The target is the antibiotic biosynthesis monooxygenase of Phaeobacter italicus.

Target sequence: MWCKTNSEPQRESTVQEAIIVTIKPIRETREALISMLKGMIRKTQDFPGCLTARFLDSQDRKELVIFQVWDSSEALEAYLTWRAERGDFMQINDYIEEEQVFRTYSVLV

Starting minibinder sequence: QSLPDKLLEIIKENADKPNSVFKKMLPIVQEILKKSKNPLKDLDKAFDSIEKKLRKAEKEKNIDSVSNIIRAFIIQRAMLRAEIKELEKKRKQ

A model of the two together, with the target as the first chain:
Amino acid sequence: MWCKTNSEPQRESTVQEAIIVTIKPIRETREALISMLKGMIRKTQDFPGCLTARFLDSQDRKELVIFQVWDSSEALEAYLTWRAERGDFMQINDYIEEEQVFRTYSVLV
Amino acid sequence: QSLPDKLLEIIKENADKPNSVFKKMLPIVQEILKKSKNPLKDLDKAFDSIEKKLRKAEKEKNIDSVSNIIRAFIIQRAMLRAEIKELEKKRKQ
Repeated sequence: MWCKTNSEPQRESTVQEAIIVTIKPIRETREALISMLKGMIRKTQDFPGCLTARFLDSQDRKELVIFQVWDSSEALEAYLTWRAERGDFMQINDYIEEEQVFRTYSVLV
Repeated sequence: QSLPDKLLEIIKENADKPNSVFKKMLPIVQEILKKSKNPLKDLDKAFDSIEKKLRKAEKEKNIDSVSNIIRAFIIQRAMLRAEIKELEKKRKQ
């Protein structure tokens, strides 16, 4: 049961946010990349505001997908800041055929 | 072209590819490191200007890709701040 709060929105966004990261692994080092990303995603799952974080493989094993849902845009922004400050987005460059692609979405349902 | 506008154009060009954006920004940041008395302050001033523009556009609910651009901006600010700190450590060695 939802309850209408009488507070007008004080947050700029109340919508859950998703991010999808698409990765094209180099075949020869694919398993090393998967091991590295599994470790990173375990930490994502514990980050404040993360509702889910999944790591997906394509059926032809040529594409990896990171799919995450966050309880707010503020939580997603804090997480992205933390990852970027660590250098994690650059760390995988030797393992990928082309640069990873980031796309963000508002969750409608 | 002002520094905030130059940086924002680069972000908009490749908003879904943070490493490409970072590589395009790096020469600009390196120039600031050479010429500025306080490079982090100058960059933070430019970042604050960019963020103000983006948050205004977000609040006004423009239909373009402003949320993706904000996410790209957040990543770039963090990456560039970390790079400046690393480059300053190397100068002390």

All structures here are computed, and each outcome is a calculation on the modelled interface, not a measurement.

Problem: Binder I74, in helix 4, rests against target E77 and T81. What does I74→V do?

Solution: It comes out ahead in the prediction and becomes the reference, the design that later changes build on and are compared with. Valine keeps the contact with E77 and gives up T81. That does not explain the gain, though a smaller side chain may fit more easily against the target helix.

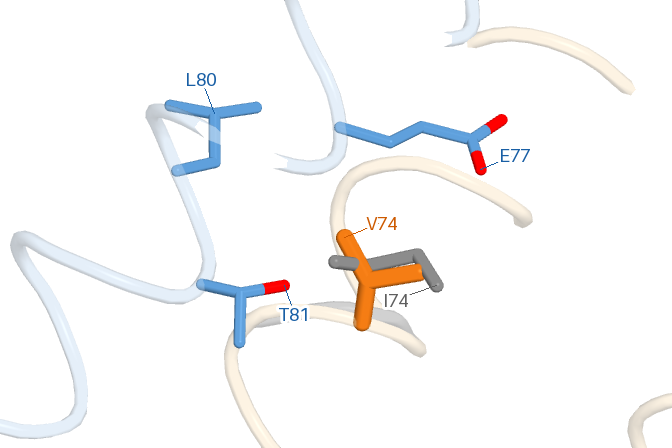
I74→V beside target E77, L80 and T81, with the old side chain gray, the new one orange and target residues blue. Only one of the repeated predictions is pictured each time, with dashes for its possible hydrogen bonds; only those that persist from model to model count as bonds in the text.

Problem: Binder loop residue D16 touches target V101, pairs backbones with F102 and salt-bridges R103. Binder F22, in helix 2, grazes target M90. Binder R71, in helix 4, salt-bridges target E17 and E77 and touches L76, L80 and T104. How do D16→Y, F22→Y and R71→K fare together?

Solution: They are predicted to improve binding, and all enter the reference. Y16 keeps the backbone pairing and lies against R103, while Y22 settles onto M90. K71 keeps the E17 bridge, loses the E77 bridge and hydrogen-bonds to target S73. Binder S67 gains hydrogen bonds to target E17 and T104, as does binder N68 to the F102 backbone. The shorter lysine may let these neighbors approach, but no change can be credited alone.

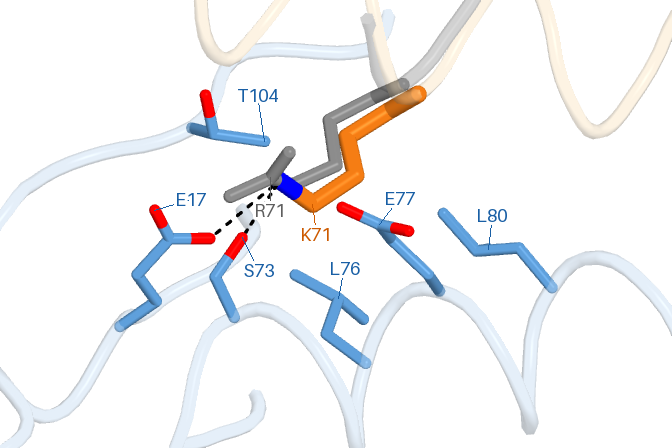
R71→K among target E17, S73, L76, E77, L80 and T104.

Problem: Binder Y16 contacts target F102 and R103, while binder S65 (loop) and E86 (helix 4) have no regular partner. What follows from Y16→D, S65→E and E86→K?

Solution: The step is predicted to be neutral, and the reference stands. D16 retains the backbone bond to F102, and E65 forms a salt bridge with R103, but binder N68 loses contact with both. Position 16 may tolerate either residue because its hydrogen bond uses the main chain.

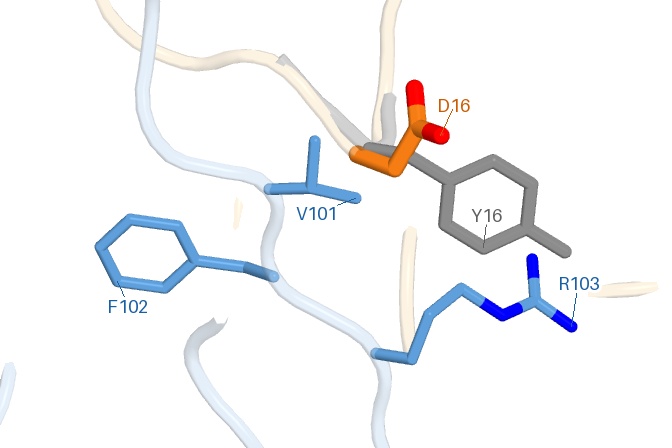
Y16→D beside target V101, F102 and R103.

Problem: Binder R55, in helix 3, salt-bridges target E77, and binder K71 contacts target E17, S73, L76, E77 and L80. What if they trade identities, R55→K and K71→R?

Solution: The pair scores far below the reference and is dropped. K55 has no lasting target contact. R71 bridges E17 and E77, but binder S67 loses its hydrogen bonds. Charge is conserved, so reach and shape probably matter at one or both sites.

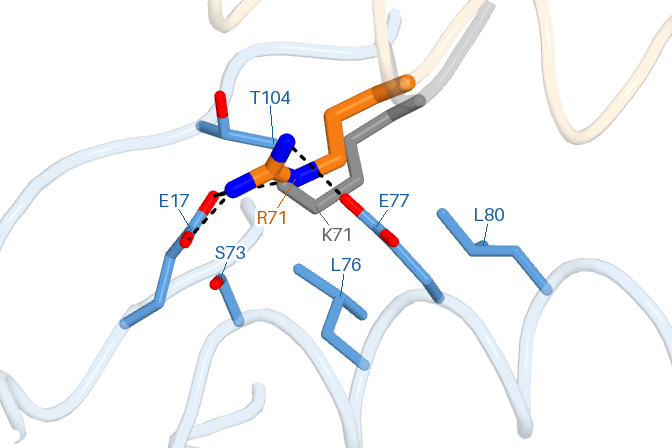
K71→R with target E17, S73, L76, E77, L80 and T104.

Problem: Binder loop residue K17 lies against target E99 and V101, while binder R55 and K71 bridge target E77 and E17, respectively. What do K17→P, R55→M and K71→R do?

Solution: They are strongly disfavored by the calculation and discarded. The binder cannot be placed reliably, so there are no new contacts to interpret. Methionine cannot form a salt bridge and proline restricts the loop, either of which might contribute.

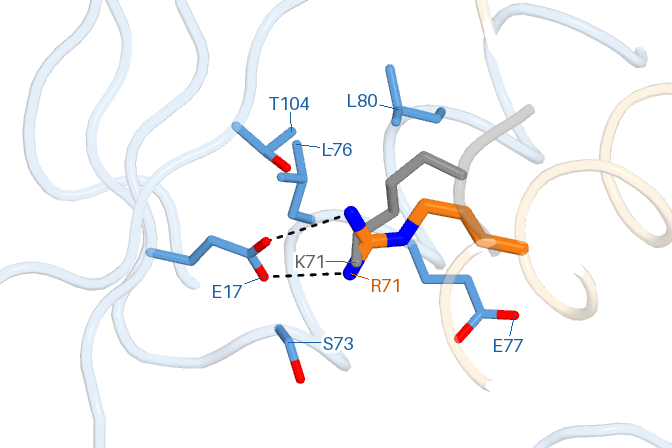
The K71→R site, showing target E17, S73, L76, E77, L80 and T104.

Problem: Binder P18, in helix 2, sits against target F102, and binder V74 now only brushes target E77, L80 and T81. How do P18→Y and V74→H compare?

Solution: They come out far behind in the prediction and are not kept. Y18 reaches target F89 as well as F102, and H74 hydrogen-bonds to E77. However, binder R55 loses its bridge to E77, and binder S67 its bond to target T104. The added bulk may displace contacts worth more than those it creates.

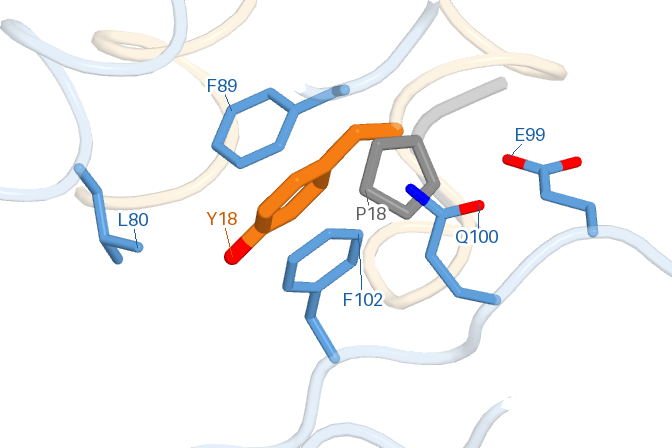
P18→Y near target L80, F89, E99, Q100 and F102.

Problem: Binder R55 pairs with target E77, and binder S67, in helix 4, hydrogen-bonds to target E17 and T104. What happens with R55→Y and S67→P?

Solution: The step is predicted to impair binding severely, so the reference stays. No dependable arrangement of the complex emerges. Tyrosine lacks the positive charge, and proline lacks the hydroxyl and can distort a helix, so either could be responsible.

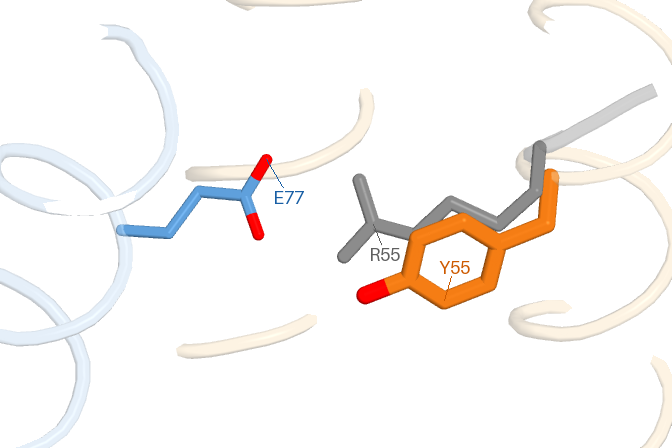
R55→Y near target E77, with the variant overlaid on the earlier design's pose.

Problem: Binder I75, in helix 4, nestles against target L80 and F89. How does I75→K fare?

Solution: It is predicted to be highly deleterious and is rejected. K75 still touches F89 but loses L80, and binder N19 loses its backbone bond to target E99. The likely cost is burying a charge in a hydrophobic patch.

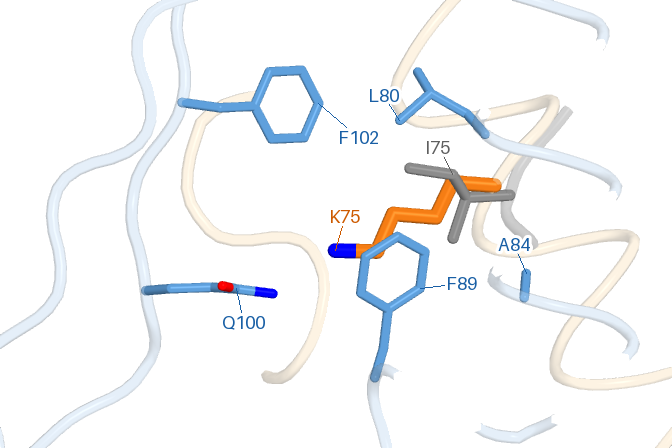
I75→K among target L80, A84, F89, Q100 and F102.

Problem: Binder A78, a turn further along, touches target A84. What does A78→N do?

Solution: It scores far below the reference, so alanine stays. N78 touches both A84 and target E85, but extra contact need not help. A larger, polar group probably fits poorly where the helices meet.

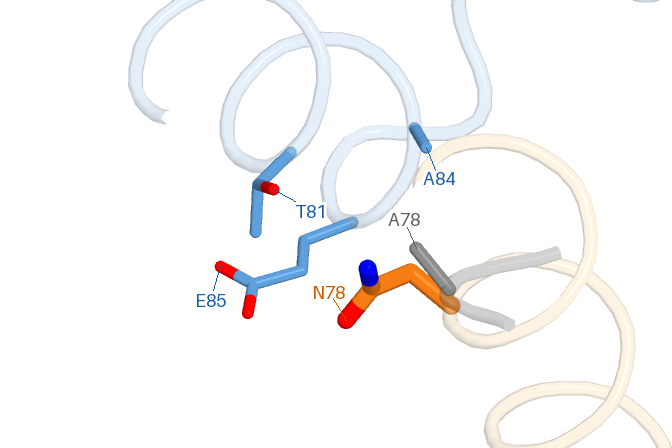
A78→N facing target T81, A84 and E85.

Problem: In binder helix 2, N19 hydrogen-bonds to target N93, and both N19 and S20 hydrogen-bond to target E99. What comes of N19→M and S20→T?

Solution: The pair is favored by the calculation and joins the reference. M19 gives up its predecessor's hydrogen bonds and lies against target M90 and E99, while T20 preserves the backbone and side-chain bonds to E99. Hydrophobic contact with M90 is a plausible reason, although neither change is tested alone.

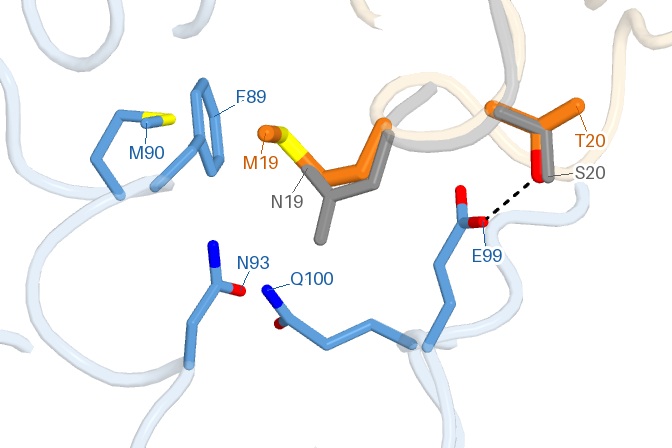
N19→M and S20→T beside target F89, M90, N93, E99 and Q100.

Problem: Binder R55 bridges target E77, and binder I75 touches target L80 and F89. What is the effect of R55→E with I75→Y?

Solution: The design comes out behind in the prediction and is set aside. E55 loses the bridge and touches target W2, Y75 adds target A84, and binder S67 loses its hydrogen bonds. Charge reversal near E77 or the larger ring may shift the helices.

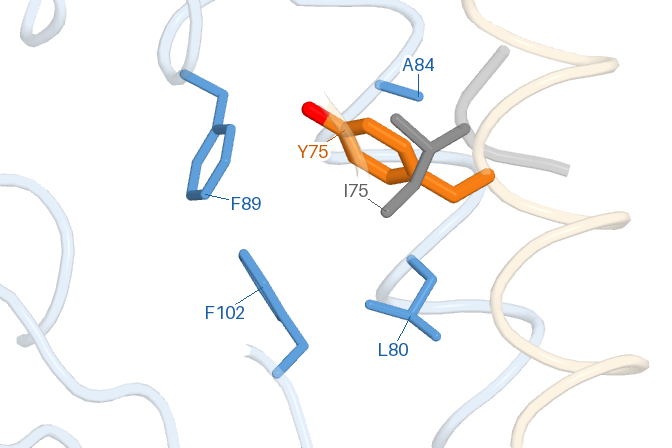
I75→Y with target L80, A84, F89 and F102.

Problem: Binder K17 now touches only target E99, and binder loop residue I63 has no consistent target contact. What do K17→Y and I63→S do?

Solution: They score level with the reference and are not adopted. Y17 adds target V101, apparently to little effect, and S63 gains no partner.

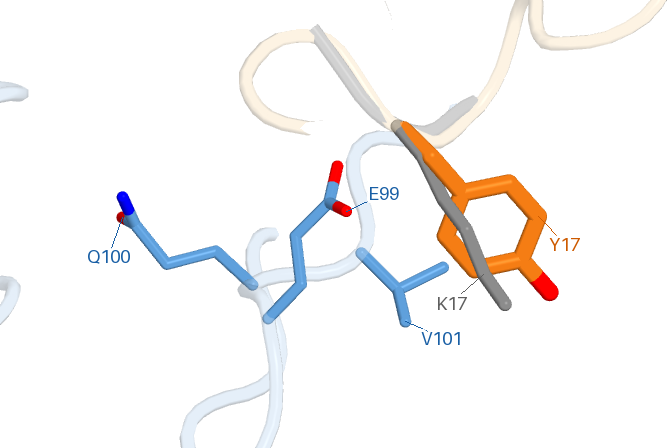
K17→Y beside target E99, Q100 and V101.

Problem: With binder K17 against target E99, what does K17→Y do alone?

Solution: It is predicted to be neutral, and lysine stays. Tyrosine again touches target E99 and V101, suggesting that extra contact here is worth little.

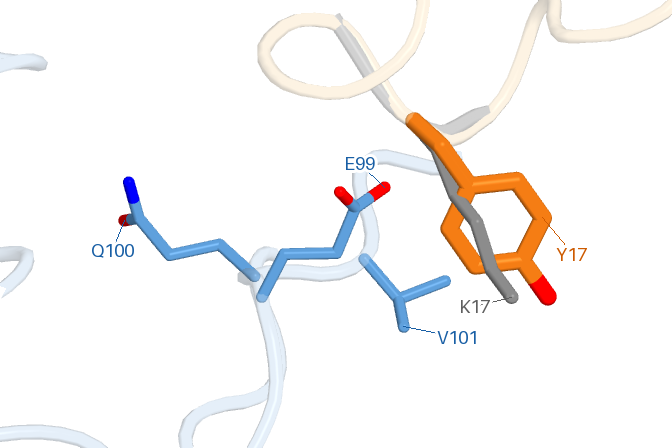
K17→Y and target residues E99, Q100 and V101.

Problem: Binder I63 makes no regular contact with the target. How does I63→S fare alone?

Solution: The calculation has no real preference, so the reference holds. S63 also lacks a partner. The earlier pairing therefore seems to combine neutral changes, with no gain masking a loss.

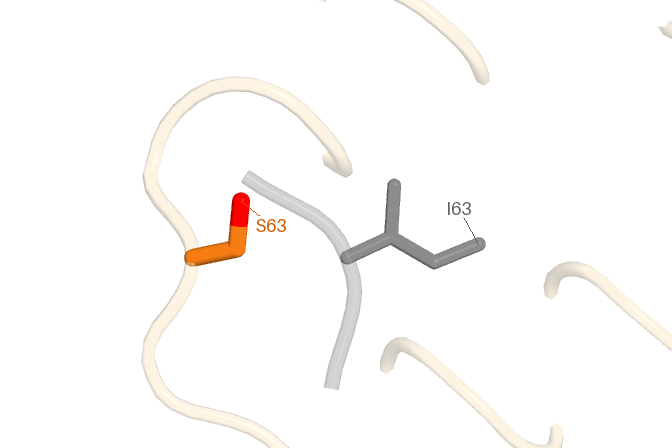
I63→S, with the old binder overlaid on the new pose and no target residue near enough to draw.

Problem: Binder I10, in helix 1, has no stable target contact, while binder K17 meets target E99. What about I10→V with K17→Y?

Solution: Predicted binding is essentially unchanged, and neither is kept. V10 stays off the interface, and Y17 trades E99 for target V101, seemingly an even exchange.

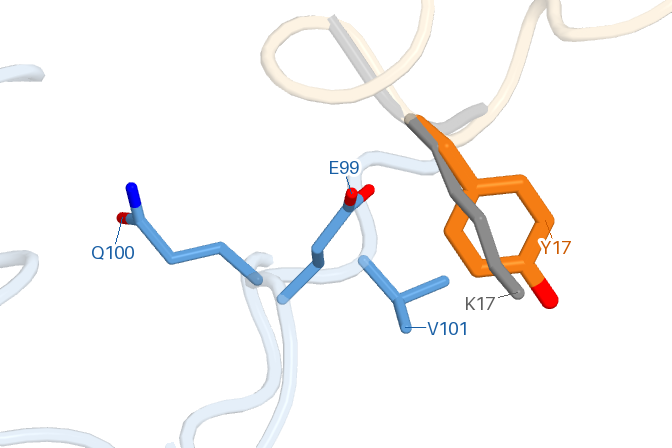
The K17→Y site near target E99, Q100 and V101.

Problem: Binder K12, also in helix 1, has no lasting target partner. What does K12→A do?

Solution: It scores about the same as the reference, which is retained. Alanine makes no regular contact either, which probably explains the result.

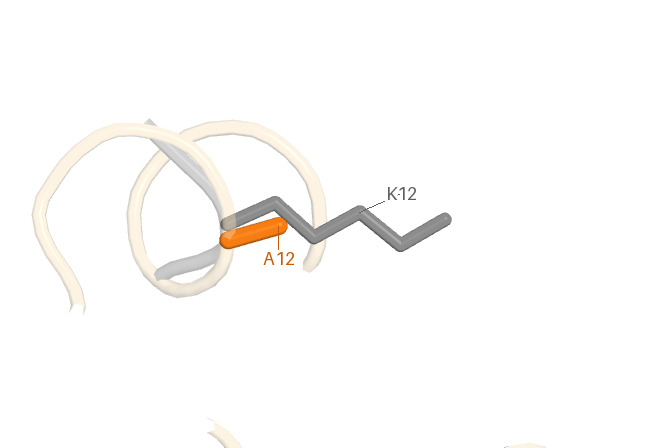
K12→A, with no target residue close enough to show.

The best design carries D16→Y, N19→M, S20→T, F22→Y, R71→K and I74→V. It scores far above the start, and its interface is predicted with confidence.

Final sequence: QSLPDKLLEIIKENAYKPMTVYKKMLPIVQEILKKSKNPLKDLDKAFDSIEKKLRKAEKEKNIDSVSNIIKAFVIQRAMLRAEIKELEKKRKQ

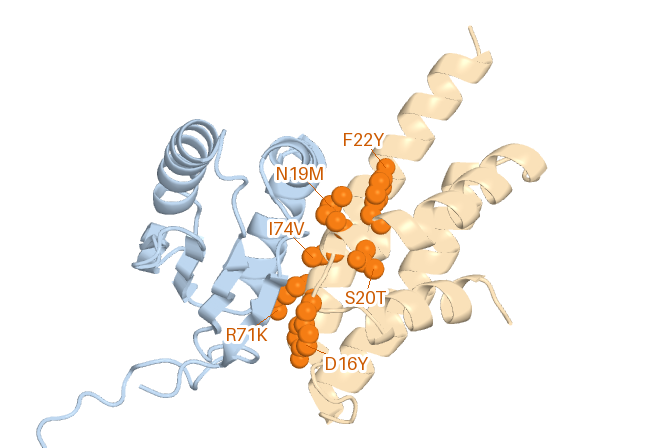
The final complex, with the target pale blue, the binder pale orange and side chains that differ from the start as orange spheres.

The predictions favor a binder that covers target L80, A84, F89 and M90 with largely nonpolar side chains: M19, Y22, I75, M79 and a small A78. Along the target's strand and adjoining loop, they favor a backbone bond from binder position 16 to target F102, with binder P18 against that ring and a hydroxyl at position 20 for target E99. The favored polar network places binder R55 at target E77, binder K71 at target E17 and S73, and binder S67 and N68 at target T104. Valine is preferred to isoleucine at binder position 74.

The calculation disfavors lysine at binder position 75 and asparagine at 78. It also disfavors enlarging 18 and 74 together, and every combination that replaces R55, though that residue is never changed alone. The changes tried at binder positions 10, 12, 63, 65 and 86, and tyrosine at 17, offer no predicted advantage.